The target is a YpiB family protein from Savagea, possibly just one domain of it.

Target sequence: MISTVTNDAKRQFITQFLKSYPNQPKEVIWFLNYLLSPLGHLERIHFTLDETGYAHTAIIEVESTIAPFLYRKNKLVTAEVERAFHNLRLLEDAPLYIECRFPEREWDLAYAAVYEEEYGLKSKEEQNYNRTISEEMLRSLEKQQNEQRLLRLIDESLDQNNPERFMMLQKQYTRLKGDD

Starting binder sequence: SRAVRIVREQIDILPAAYKQGMEMLDEAGERGMSPEGVRQKKSDLYEVKKKKKSRLARALLVAQAEEAAEEAARNN

Predicted complex (target, then binder):
């Protein structure tokens, strides 16, 4: 399948990105210039809004105090640009998915011209998994809200000096905490 | 009855849980989740909440009908 994103669009984004953020670590600047060179084989480079769904990725985060560059190939993870470069040279046909993180990314037209949307790449199995995750998230939040409600009612029963209600509510709270 | 009370409690809790989930997704965006990712996960959460609200509304109607039938049986 041939990507509809052109190498000219990728080159334009990388050039703009380097111009906008010149204070990135020297190794990251060098890496981005490598991608612009003929040896970078820009056709294999893809941009994404979220790298977590891909097996061969790099994250480039401007102004990061923790990890300005992170490369991942399956379970191999490194912040060392030189290791990423060596792996990329050895894997001449392997696609690399780069997630760039920078201020106001959602409004950047150059990035919008190059990133690939995940909707067309997600399988039906992945879509079902995402729905299951959202259902579990909502269920967990409902449990937390119910726990908070019970704690408020317990406090009220103490303020009202109502030991029968207190004991009933405490049993409900204990049951809720123990069920999951 | 107990069944009506239980369903009403679930109905009452759902909006707060949903709002908390939306706030957590906004925070994920502030921590670096892409705007597209945030939008997609908010859409997923909205759809799940919408289905659950519909199921709870139906469950409430059933529980109320069962309560009415039980009262009618007691009163002849």
């Amino acid at each position: 399948m041939i990507s509809t994103v052109t190498n000219d669009a990728k080159r334009q984004f990388i050039t703009q990105f380097l111009k906008s953020y010149p204070n990135q670590p020297k190794e990251v600047i060098w890496f981005l210039n490598y991608l612009l060179s003929p040896l970078g084989h820009l056709e294999r480079i893809h941009f994404t809004l979220d790298e977590t769904g891909y097996a061969h990725t790099a994250i480039i985060e401007v102004e990061s105090t923790i990890a300005p560059f992170l490369y991942r190939k399956n379970k191999l993870v490194t912040a060392e640009v030189e290791r990423a470069f060596h792996n990329l040279r050895l894997l001449e046909d392997a696609p690399l998915y780069i997630e760039c993180r920078f201020p106001e990314r959602e409004w950047d037209l150059a990035y919008a011209a190059v990133y690939e949307e995940e909707y067309g790449l997600k399988s039906k199995e992945e879509q079902n998994y995402n729905r299951t995750i959202s259902e579990e998230m909502l269920r967990s939040l409902e449990k937390q809200q119910n726990e908070q409600r019970l704690l408020r009612l317990i406090d009220e029963s103490l303020d009202q000096n109502n030991p029968e209600r207190f004991m009933m509510l405490q049993k409900q709270y204990t049951r809720l905490k123990g069920d999951d | 009855s107990r069944a009506v009370r239980i369903v009403r409690e679930q109905i009452d809790i759902l909006p707060a849980a949903y709002k908390q989930g939306m706030e957590m997704l906004d925070e994920a965006g502030e921590r670096g989740m892409s705007p597209e990712g945030v939008r997609q996960k908010k859409s997923d959460l909205y759809e799940v909440k919408k289905k659950k609200k519909s199921r709870l509304a139906r469950a409430l109607l059933v529980a109320q009908a069962e309560e009415a039938a039980e009262e009618a049986a007691r009163n002849n």

All structures and binding outcomes here are computed predictions, not assay results.

The first variant makes P15->M in binder helix 1 and E47->Y in helix 2, where neither old residue has a steady target contact. It is predicted to bind more tightly and becomes the current lead. The pose shifts and Y47 lies against target R131, while M15 still finds no partner. The aromatic contact may help, but so may removing a proline from a helix.

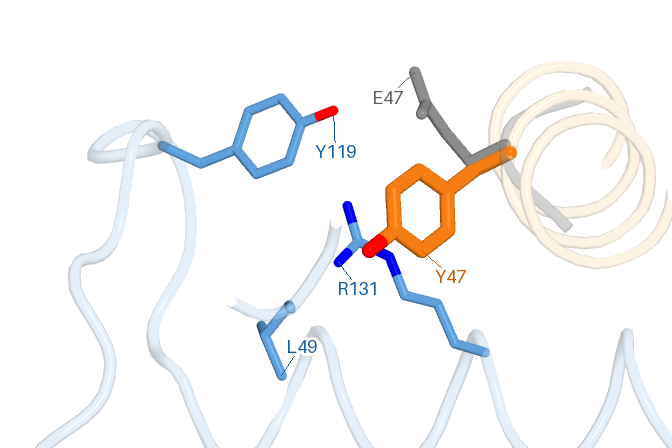
E47->Y near target L49, Y119 and R131, with old side chains gray, new ones orange and target residues blue in all close-ups. Each close-up shows one of several predicted models, with close polar atoms joined by dashes; some don't hold up in repeat predictions, and the text doesn't count them.

Next come L14->M and Y47->P, replacing the residues that rest on target L138 and R131, respectively. The result is a far poorer predicted binder, and the lead stays. No reliable pose emerges. Proline probably disrupts helix 2, though the methionine could also contribute.

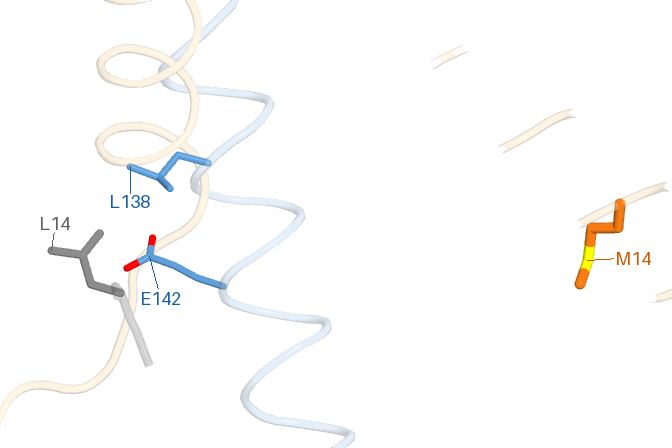
L14->M beside target L138 and E142.

K50->F and A57->R change two helix 2 residues that lack steady target contacts. This variant is a better predicted binder and takes over as lead. In a shifted pose, F50 packs against target R105 and E106, while R57 only grazes target P103 and E104. The ring's new packing is a plausible cause, although neither mutation is tested alone.

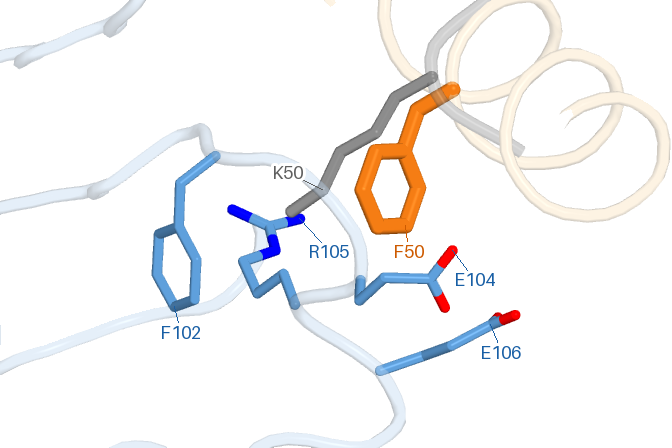
K50->F with target F102, E104, R105 and E106.

Y18->W alters a helix 1 residue that just brushes target L138, and Y47->R removes the ring lying on target R131. Predicted binding is about the same, so the lead is kept. The pose moves, W18 remains marginal, and R47 forms a salt bridge with target E118. One useful contact seems to be traded for another.

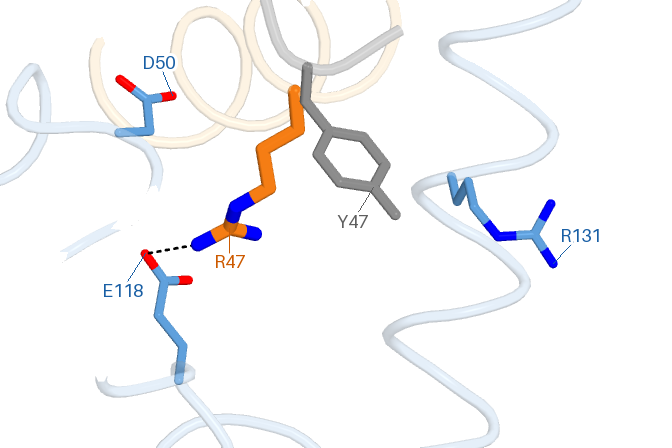
Y47->R among target D50, E118 and R131.

The following variant pairs L45->D, at a leucine packed against target L138, with K53->E, at a lysine without a steady partner. It is predicted to bind far more weakly and is dropped. The model cannot place it with confidence. A likely reason is that aspartate puts a charge against a hydrophobic patch, with acidic target E135 nearby.

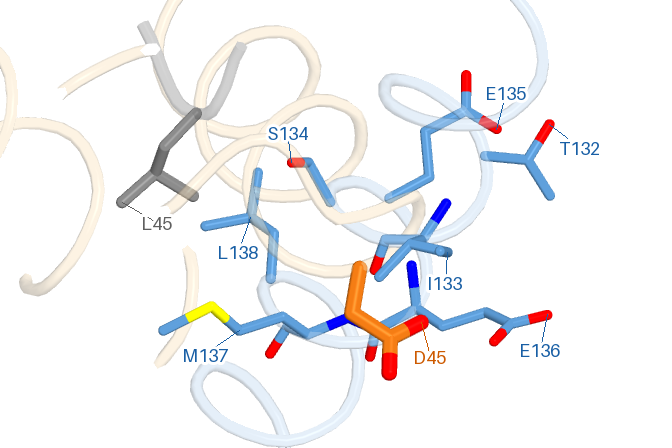
L45->D beside target residues T132 through L138.

In helix 1, E9->F replaces a salt-bridge partner of target R149, and A17->I enlarges a residue sitting against target L141 and E142. The variant is a much poorer predicted binder and is set aside. With no dependable pose, the cause is uncertain: isoleucine may crowd a spot suited to alanine, and phenylalanine cannot form the salt bridge.

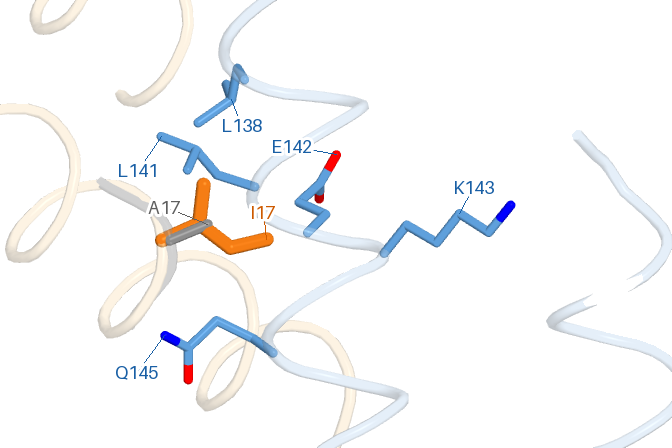
A17->I near target L138, L141, E142, K143 and Q145.

A16->G trims a side chain that touches target Q145, while D44->F replaces one that skims target N130 and S134. The pair is predicted to bind more weakly, leaving the lead in place. The pose shifts and F44 meets target N130, but G16 hardly reaches target Q145. Glycine may loosen helix 1, and a large ring may suit this polar surface poorly.

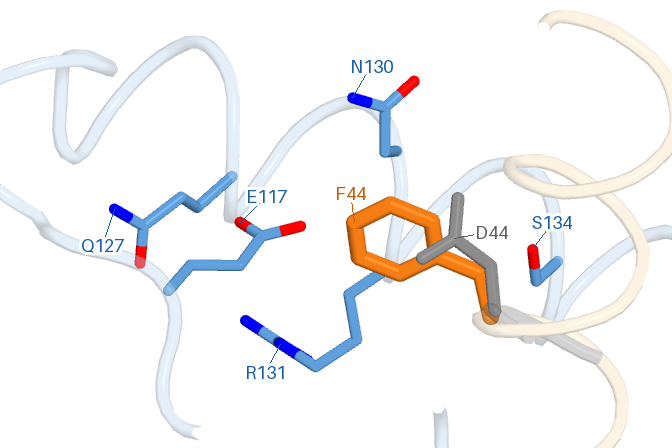
D44->F with target E117, Q127, N130, R131 and S134.

L45->N and Y46->D exchange neighbors that pack on target L138 and R101, respectively. This is a far poorer predicted binder, and it is discarded. Again no trustworthy pose appears. Both polar replacements of L45 have this result, suggesting that target L138 needs a hydrophobic partner, though each comes with a second mutation.

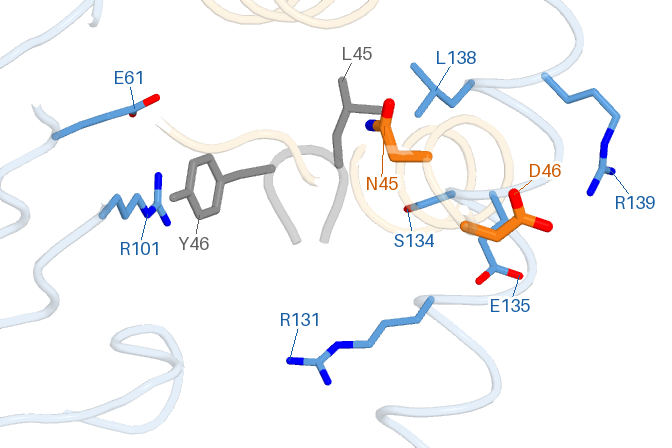
Y46->D and L45->N near target E61, R101, R131, E135 and L138.

The next variant combines K49->Y, K51->R and R57->A. In the lead, K49 grazes target L138, K51 forms a salt bridge with target E106, and R57 skims target P103 and E104. The variant is predicted to bind far more tightly and becomes the current lead.

The binder settles into a new pose. Y49 hydrogen-bonds to the backbone of target E106, and R51 forms salt bridges with target E117 and E135, despite lying near positive target R131. A57, the starting residue restored, fits against target L109, A112 and A113. Helix 1 gains contacts too, with I11 on target L109, M15 on target W107, and Y18 hydrogen-bonded to target E106. The small alanine may let this hydrophobic patch come close, but the gain belongs to the mutations as a group.

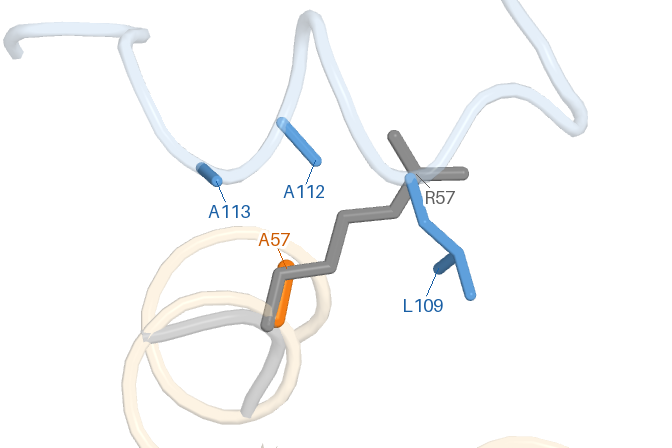
R57->A against target L109, A112 and A113.

K53->L and S54->A come next. K53 now packs on target L109 and A112 and hydrogen-bonds to the backbone of target R105, E106 and D108, while S54 bonds to the backbone of target A112. The outcome is a better predicted binder, and both mutations carry forward. L53 keeps the packing without the hydrogen bonds, A54 rests on target Y115, and Y49 gains contact with target W107. Nonpolar, helix-favoring side chains apparently suit this patch well enough to offset the lost bonds.

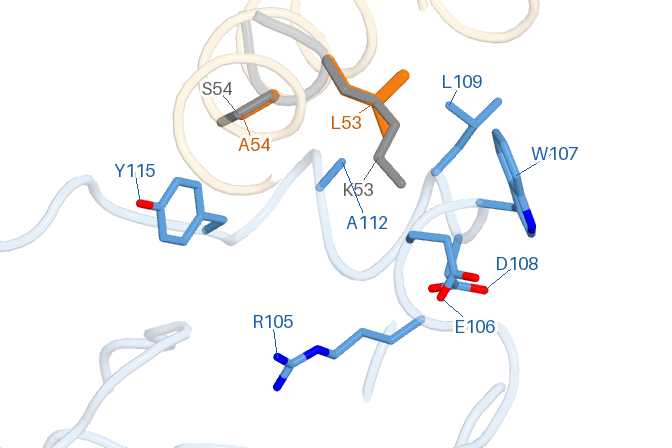
K53->L and S54->A with target R105 through L109, A112 and Y115.

Y18->F changes a ring lying on target E106 and W107. Alongside it, Y46->R replaces a tyrosine that packs on target L49 and E106 and hydrogen-bonds to target R105. This variant is predicted to bind more weakly and is not kept. F18 retains its contacts, whereas R46 gains a salt bridge with target E106 but loses target L49 and R105. Neighboring Y47 and Y49 also lose packing, so one charge pair may be poor compensation for disturbing the aromatic cluster.

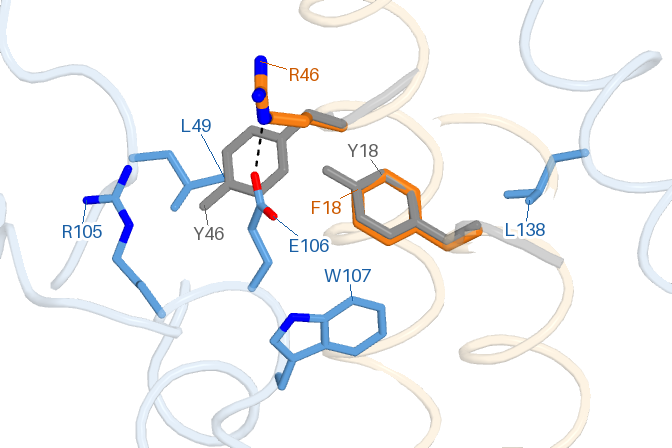
Y18->F and Y46->R among target L49, R105, E106, W107 and L138.

D44->N neutralizes a residue resting on target R131, and R51->K changes the one bridging target E117 and E135. Predicted binding is essentially unchanged, and the lead stands. N44 makes only glancing contact with target N130 and S134, while K51 keeps the salt bridge to target E117 alone. Neither the charge at 44 nor the bridge to target E135 appears essential.

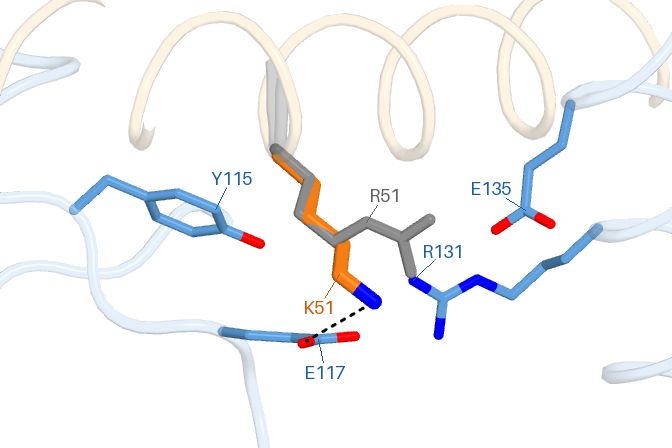
R51->K with target Y115, E117, R131 and E135.

D44->N, at the contact with target R131, is then combined with Y47->E and Y49->K. Y47 packs on target L49, D50 and R131, while Y49 packs on target E106 and W107 and bonds to the E106 backbone. The combination is predicted to bind much more weakly and is rejected. N44 again touches only lightly, E47 has no steady contact, and K49 keeps just the hydrogen bond. Since D44->N was tolerated in the previous variant, losing one or both rings is the likelier cause.

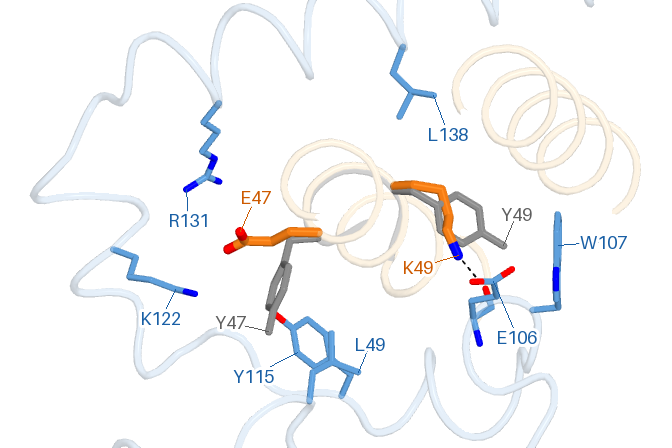
Y47->E and Y49->K near target L49, E106, W107, Y115 and R131.

E9->D shortens the salt-bridge partner of target R149, and A54->V enlarges the residue on target Y115. These changes give a far poorer predicted binder, so the lead holds. D9 keeps its bridge and V54 adds contact with target A112, but Y18, Y46 and Y47 each lose an interaction. The contacts hardly explain so large a drop, though both new residues favor helices less than those they replace.

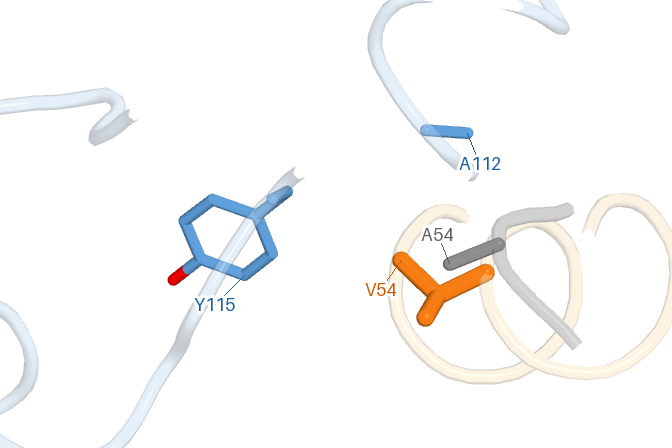
A54->V beside target A112 and Y115.

V48->A shrinks a residue packed against target R131, S134 and E135, while A54->K lengthens the one on target Y115. The variant is predicted to bind more weakly and is passed over. A48 loses target R131. K54 touches target A112 and Y115 and bonds to the latter's backbone, but M24 loses target M137, and Y46 loses target L49 and E106. The long lysine may displace the binder, or the smaller alanine may leave a gap.

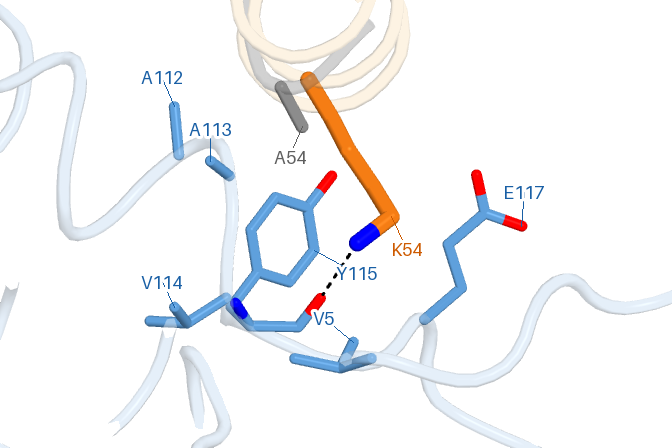
A54->K among target V5, A112 through Y115, and E117.

The best design overall is the lead that emerged from K53->L and S54->A. It also carries P15->M, E47->Y, K49->Y, K50->F and K51->R, and is predicted to bind far more tightly than the start, with a confidently modelled interface.

Final binder sequence: SRAVRIVREQIDILMAAYKQGMEMLDEAGERGMSPEGVRQKKSDLYYVYFRKLARLARALLVAQAEEAAEEAARNN

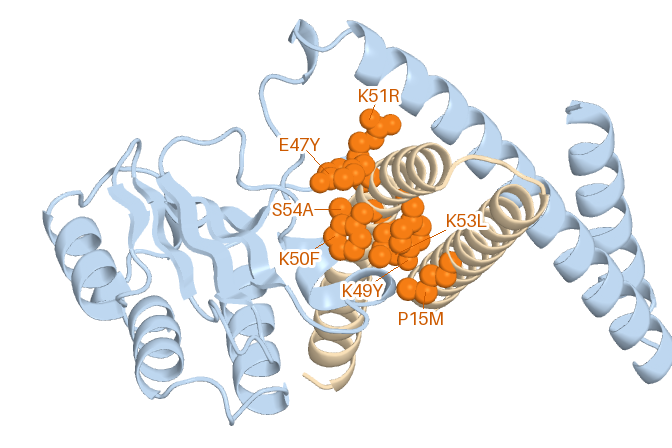
The final complex, with the target pale blue, the binder pale orange and side chains that differ from the start as orange spheres.

For this target, the predictions favor a binder that covers two hydrophobic regions. Binder L14, A17, M24 and L45 cover target M137, L138 and L141. Binder I11, L53, A54 and A57 cover target L109, A112, A113 and Y115, with alanine preferred at 54 and 57. Aromatic residues at binder positions 46, 47, 49 and 50 spread across target L49, E106, W107, Y115 and R131, with binder V48 packed alongside.

Polar contacts complete the modelled interface: binder E9 with target R149, binder Q20 with target Q144 and Q145, binder K52 with target E142, and arginine or lysine at binder position 51 with target E117.

The predictions argue against proline or glycine within the helices, polar residues at 45, larger side chains at 17 or 54, and replacing the tyrosine cluster with charges, although an earlier lead tolerates arginine at 47. Because mutations always come in groups here, each single-position preference remains an inference.